The target is a bacterial N-acetyltransferase domain-containing protein.

Target sequence: MNYKIIRLTDNPALKEQAAQWFHEKWNIPLAAYMESMEACLTDKSPVPQWYLAIENNRIIGGLGVIENDFHNRKDLTPNVCAVYIEQDKRGNGIAGALLDYVCADMKEKGIDALYLLTDHTAFYERYGWEFFCMVQGDGEPELSRMYVHRG

Starting minibinder: SNEEKDEDNPEAALEAIAELPPGTRLKIWVFSEEGKILEYLPVRAGDEAREALERVERKYGERLQVIFYVLN

Backbone model:
Amino acid sequence: MNYKIIRLTDNPALKEQAAQWFHEKWNIPLAAYMESMEACLTDKSPVPQWYLAIENNRIIGGLGVIENDFHNRKDLTPNVCAVYIEQDKRGNGIAGALLDYVCADMKEKGIDALYLLTDHTAFYERYGWEFFCMVQGDGEPELSRMYVHRG
Amino acid sequence: SNEEKDEDNPEAALEAIAELPPGTRLKIWVFSEEGKILEYLPVRAGDEAREALERVERKYGERLQVIFYVLN
């Protein structure tokens, strides 16, 4: 595997391609990704930020850091969201590399705690994330798991 | 996966939603003509959705894009 992880802030020309890629993976409108990514490129804040794994000019994985990933615990911020690896690239440690990268980048920017909302029960523990609490996703009938990573 | 529905205005969105079984879970996104997010409405089809979109139309007018997802 010969890929690299990049930040959108360092690669502004990728905004439209990244927004389209995330839109294709999740039930969130293209315009919502575009607005977040525009804020990423224009704000001096470390959040929002978006991260991509790229191999041969192809996006093969990605994730974002946003203020709130659509849940009721506004105090549990910022959130790692939209973690996705292309199906043909899974099992190569790319998700773990993305998570390590974002944790290091956020720590450098003075953000020592990151929160991640998921329904997975045994995935994020292997990357140093700890179960924190159950939270209510906006409009969701069931609670979801909130994980924390402290740097 | 859920299907995205893209409507030109709140009234068109109401017509599409009215065909869904009451209580169907929806995630409704409302954008200005310029593409700014105005509202995110995780509501159910029926009275809740109708009241939410009517309030949005009163607040922002009719020149809006409404995108919604029907959840299973």

All structures and changes in binding described here are computed predictions, not laboratory measurements.

## Trial 1: P42M

P42M is expected to weaken binding greatly. The binder's P42, on strand 3, rests against target D138 and G139, and with methionine there is no reliable placement for the binder. A long, flexible chain may fit this target loop less well than proline's compact ring. The starting design remains the running best.

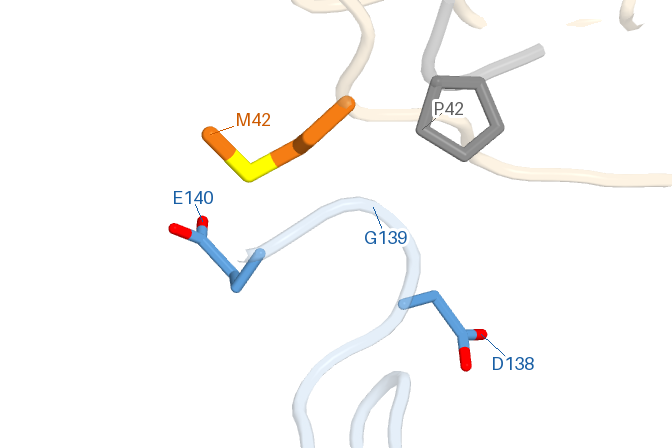
P42M beside target D138, G139 and E140, with the old side chain gray, the new one orange and target residues blue. Here and below, any dashes link polar atoms that lie close in one sampled model; only those that persist from model to model count as bonds in the text.

## Trial 2: R25K

R25K is flagged as lowering predicted affinity and is dropped. On strand 2, the binder's R25 forms a salt bridge with target E140, whereas the lysine variant's pose is uncertain. Both residues are positive, so arginine's longer reach or broader hydrogen-bonding head probably matters too.

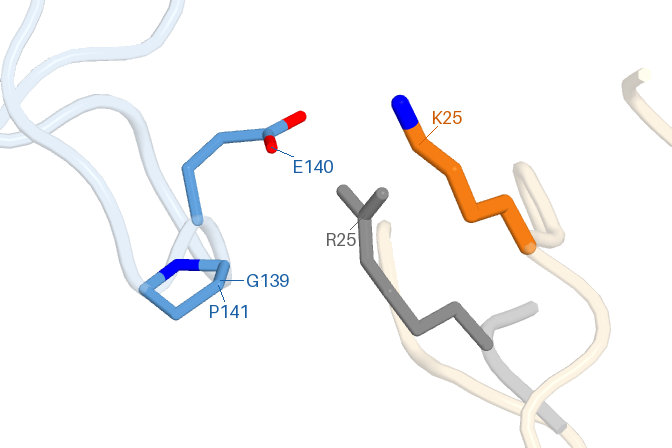
R25K near target G139, E140 and P141.

## Trial 3: N2F and Y40F

Against the target, the variant with N2F and Y40F is predicted to perform on par with the running best. Binder loop position 2 still touches target N27. On strand 3, F40 lacks tyrosine's hydroxyl but keeps the contact with target F70 and adds one with D138. Meanwhile, binder I37 loses its backbone hydrogen bond to target E35. Gains and losses may cancel, and neither swap is kept.

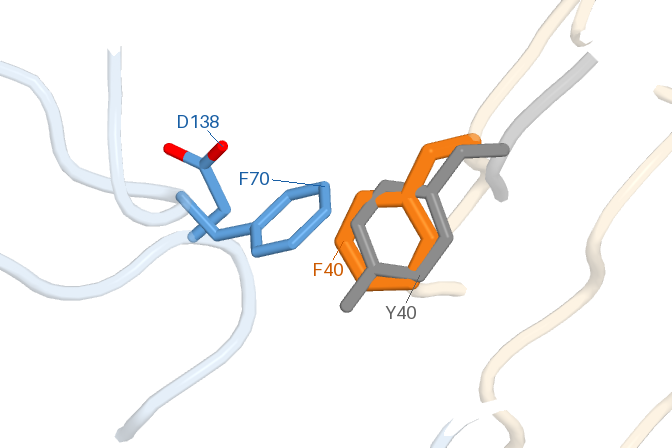
Y40F with target F70 and D138.

## Trial 4: K36W and Y69R

Together, K36W and Y69R are expected to weaken binding severely, and both are discarded. The binder's loop residue K36 only grazes target E35, but its Y69, on strand 4, lies against target N27, I28 and P29. The variant has no convincing pose. Putting a charge on that largely nonpolar patch is a plausible cause, though the bulky tryptophan could contribute.

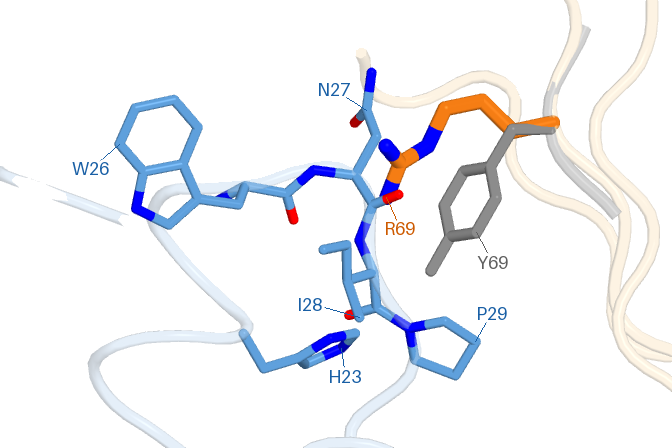
Y69R laid onto the earlier design's pose, near target H23, W26, N27, I28 and P29.

## Trial 5: N2L

For N2L, predicted affinity goes up. The binder's loop keeps its contact with target N27 and gains a backbone hydrogen bond to it. Leucine's side chain cannot form hydrogen bonds, so it may help by settling the main chain in a better position. This variant becomes the running best.

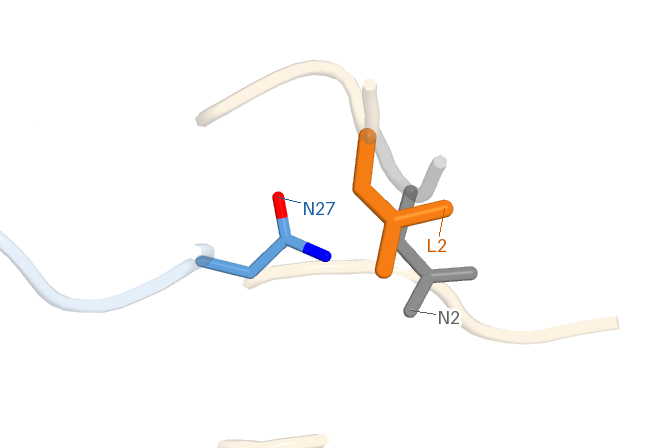
N2L next to target N27.

## Trial 6: E34R

Against the target, the E34R variant is predicted to perform far worse than the running best, so it is set aside. The binder's E34 sits in a loop with no lasting target contact, yet arginine leaves the pose in doubt. The contacts do not explain this loss.

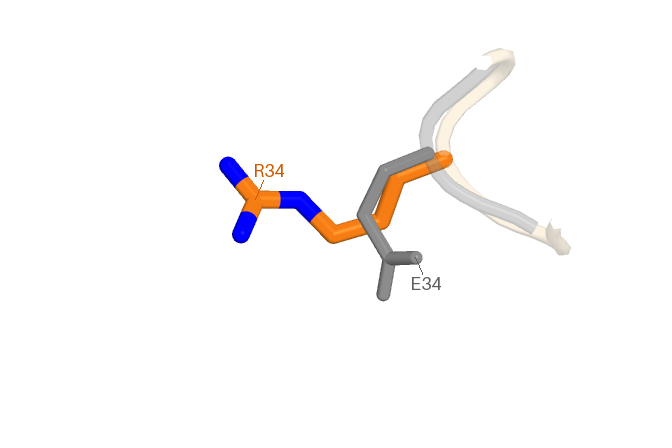
E34R, with no target residue close enough to draw.

## Trial 7: P10V

P10V is expected to leave binding about as it is. Neither proline nor valine at this site in the binder's first helix makes steady contact with the target, which fits the neutral result. The running best keeps proline.

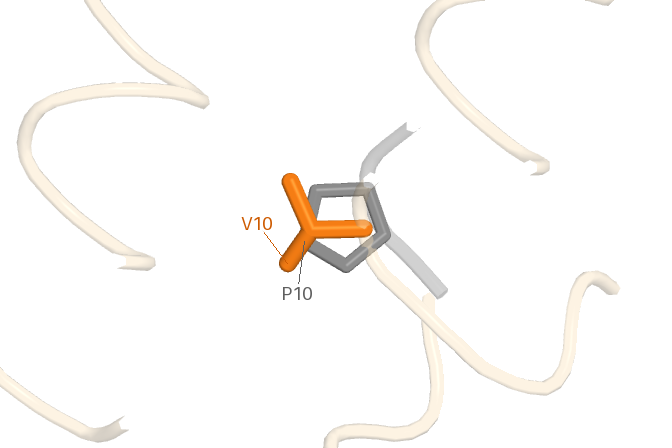
P10V, with no target residue within drawing range.

## Trial 8: Y40H

Y40H sends predicted affinity sharply down and is not kept. The binder's Y40 leans on target F70, and with histidine no dependable pose emerges. Since phenylalanine preserves that contact in trial 3, the problem may be histidine's smaller, more polar ring rather than the missing hydroxyl.

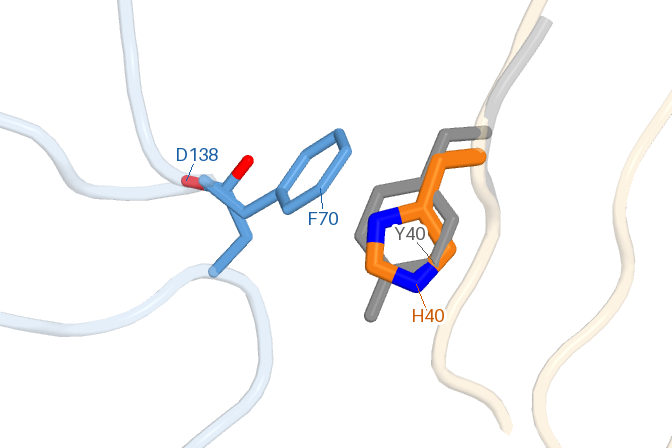
Y40H beside target F70 and D138.

## Trial 9: I37K

The I37K variant is modelled as performing much worse against the target than the running best, and it is dropped. The binder's loop residue I37 nestles against target A32 and E35, with a backbone hydrogen bond to the latter. Lysine could in principle pair with that glutamate, yet the binder loses its well-defined placement. The site seems to prefer a nonpolar side chain.

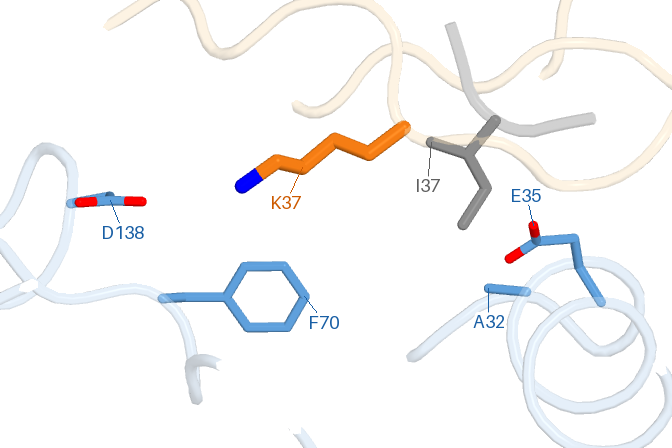
I37K with target A32, E35, F70 and D138.

## Trial 10: E4D

E4D is expected to weaken binding greatly, so glutamate stays. On strand 1, the binder's E4 only brushes target H23 and P29. Aspartate keeps the charge and is just one carbon shorter, but the pose becomes unreliable. Reach may matter, although such light contacts hardly explain so large a loss.

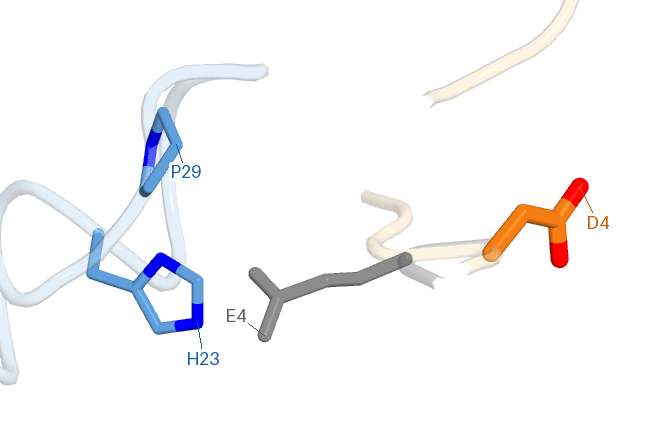
E4D near target H23 and P29.

## Trial 11: I37R and P42H

The pair I37R and P42H is flagged for a steep fall in predicted affinity and is discarded. Binder I37 meets target A32 and E35, while binder P42 meets target D138 and G139. With larger, polar residues at both sites, no clear pose remains. Each position has already proved sensitive, so either swap could be responsible.

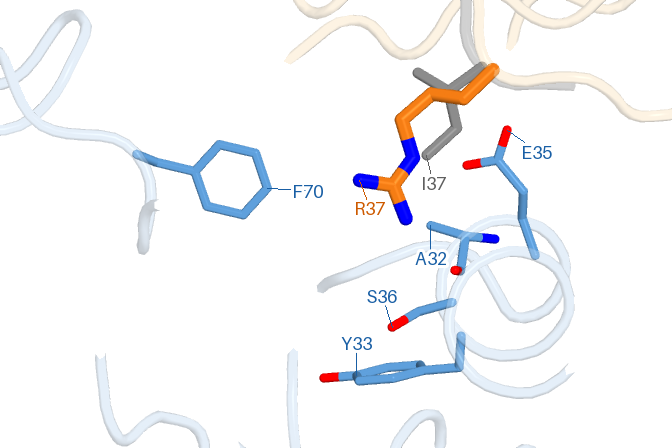
I37R laid onto the earlier design's pose, among target A32, Y33, E35, S36 and F70.

## Trial 12: L2N and Y40F

Against the target, the variant with L2N and Y40F is predicted to perform worse than the running best. Binder N2 still touches target N27 but loses the backbone hydrogen bond, while binder F40 stays against target F70. Undoing trial 5 could account for the decline, so this says little against phenylalanine. Neither swap is kept.

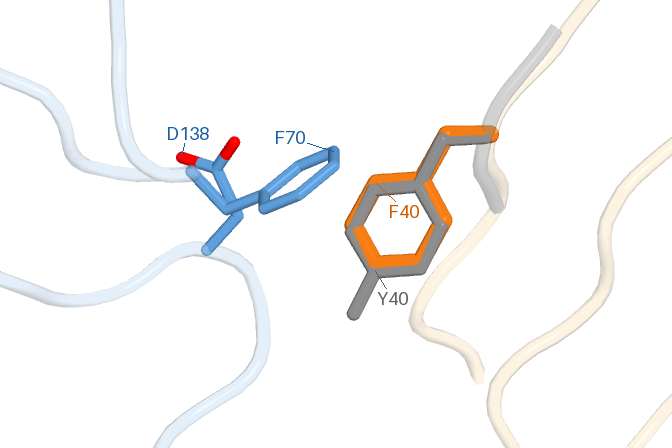
Y40F alongside target F70 and D138.

## Trial 13: K5Y and I37L

K5Y with I37L is expected to improve binding. Binder position 5, on strand 1, has no steady target contact before or after. Binder L37 keeps the backbone hydrogen bond to target E35 but gives up isoleucine's packing against A32 and E35. These contacts do not explain the gain, and neither swap can take sole credit. Both enter the running best.

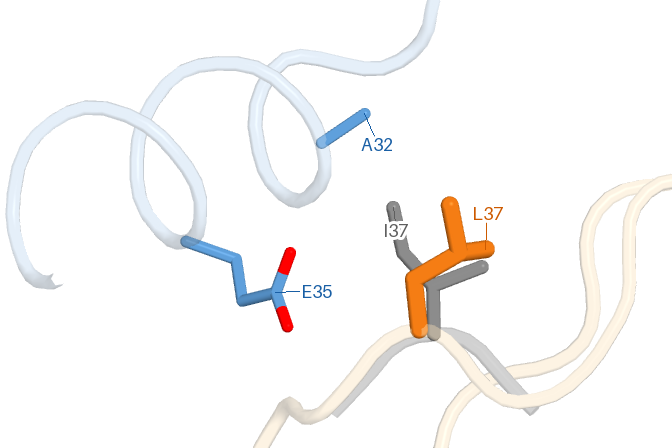
I37L beside target A32 and E35.

## Trial 14: E4L

With E4L, predicted affinity drops a long way, and the swap is rejected. Leucine loses glutamate's faint contacts with target H23 and P29, and binder L2 loses its backbone hydrogen bond to target N27. Taken with E4D, this suggests that both the length and the charge of E4 help position the binder's N-terminal stretch.

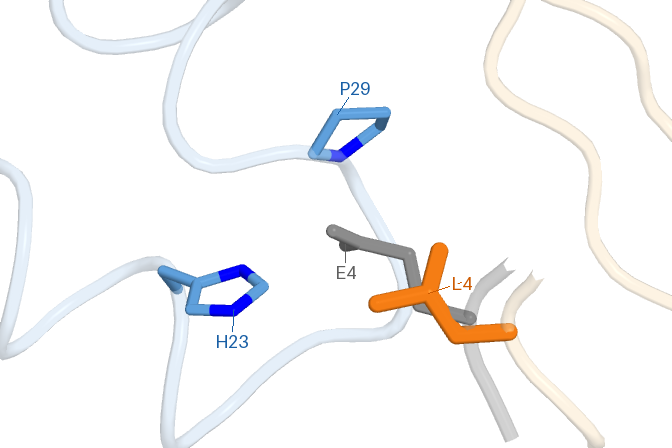
E4L with target H23 and P29.

## Trial 15: P42A

Against the target, the P42A variant is predicted to fall far short of the running best. Alanine only skims target D138 and G139, where proline sits snugly. Both a smaller and a longer side chain have now fared badly, so the ring's shape or its restraint of the binder's backbone probably matters. Proline stays.

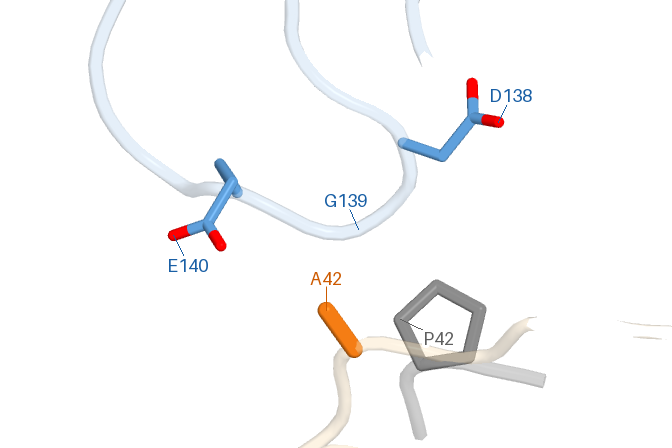
P42A near target D138, G139 and E140.

## Trial 16: K27R and Q65R

K27R and Q65R together are expected to improve binding, and both join the running best. On strand 2, binder R27 retains lysine's salt bridge to target E140. On strand 4, binder position 65 goes from no steady contact to a light touch on target A31. Arginine may engage the glutamate better, echoing trial 2, but the two effects cannot be separated.

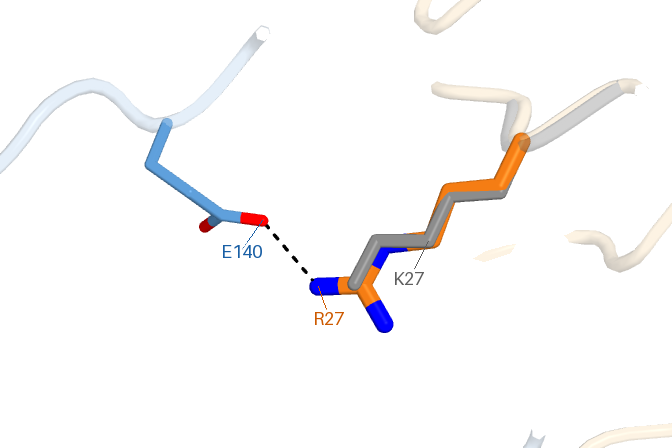
K27R with target E140.

## Trial 17: E34R and E57R

For E34R with E57R, predicted affinity is about flat, and neither is carried forward. Neither the binder's loop position 34 nor position 57, on helix 2, holds a target contact before or after. E34R alone is very costly in trial 6, so its effect seems to depend on E57R or on the swaps adopted since.

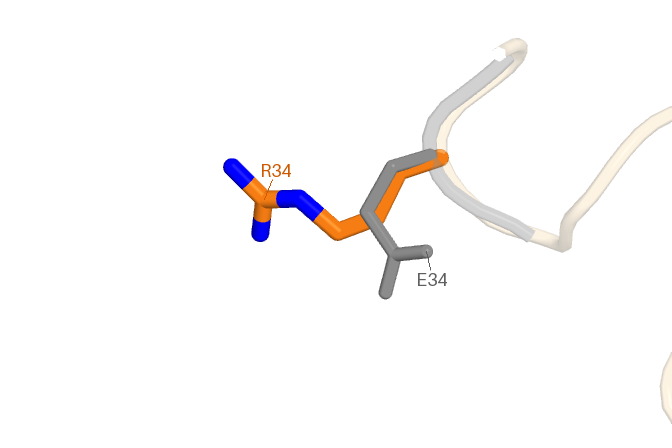
E34R, with no target residue near enough to show.

## Trial 18: W29V and I67E

The variant with W29V and I67E is predicted to perform far worse than the running best and is dropped. Binder W29, on strand 2, spans target I28, P29, A32 and F70, and binder I67, on strand 4, also presses on target P29. After the swaps, no trustworthy pose remains. Valine removes much of the nonpolar cover and glutamate brings a charge to the same patch, so either or both may be at fault.

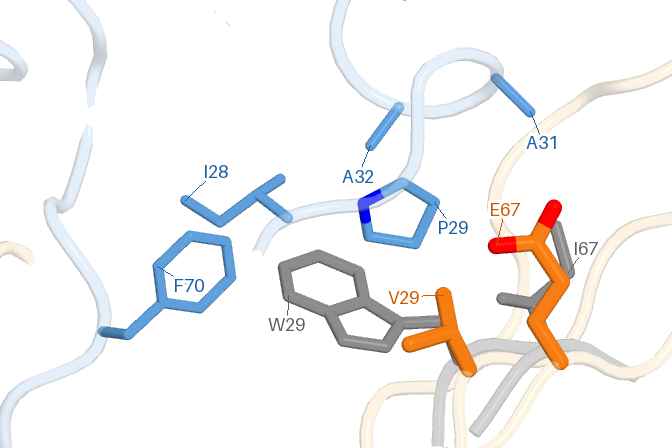
W29V and I67E laid onto the earlier design's pose, by target I28, P29, A31, A32 and F70.

## Trial 19: F31L and K36Y

F31L with K36Y is expected to weaken binding greatly. Binder F31, on strand 2, covers target P29, A31 and A32, of which leucine reaches only A31. Binder Y36 loses lysine's glancing contact with target E35. Elsewhere, binder R25 gains a contact with target P141, while binder Y40 loses one with target D138. The lost aromatic surface is a likely cause, though it is not tested alone. Neither swap is kept.

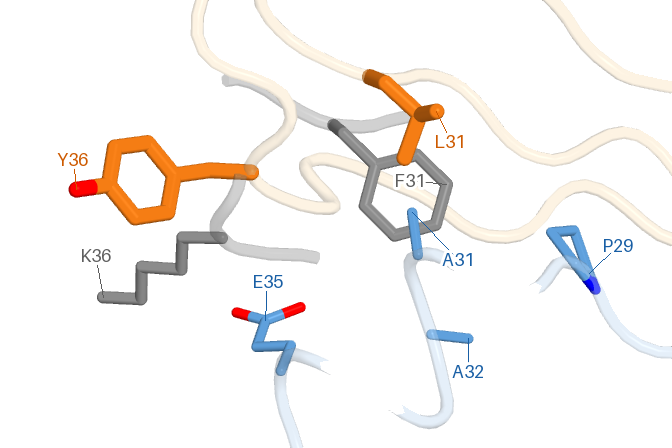
F31L and K36Y with target P29, A31, A32 and E35.

## The final design

The overall best comes from trial 16. It carries N2L, K5Y, K27R, I37L and Q65R, and is predicted to bind far better than the starting design.

Final sequence: SLEEYDEDNPEAALEAIAELPPGTRLRIWVFSEEGKLLEYLPVRAGDEAREALERVERKYGERLRVIFYVLN

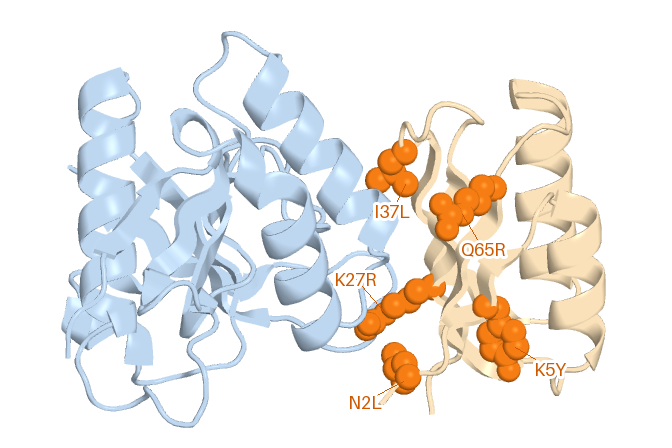
The whole final complex, with the target pale blue, the binder pale orange and side chains that differ from the start as orange spheres.

## What this target wants

The predictions favor a sheet of aromatic and nonpolar side chains over the patch around target P29. Binder W29, F31, I67 and Y69 supply it, and in the final model Y69 also hydrogen-bonds to the backbone of target I28. Support for these four comes from contacts and paired swaps only. Alongside them, the models favor a six-membered aromatic ring at binder position 40 against target F70, proline at binder position 42 against target D138 and G139, and binder arginines at 25 and 27 pairing with target E140, though K27R is tested only with Q65R.

In the binder's loops, the predictions favor leucine at position 2 against target N27, although its hydrogen bond is absent from the final model, and a branched nonpolar residue at 37 with a backbone hydrogen bond to target E35. They argue against shrinking the aromatics, putting charges on the nonpolar patch, making binder position 37 positive, or replacing binder P42 or E4, even though the latter makes so little contact.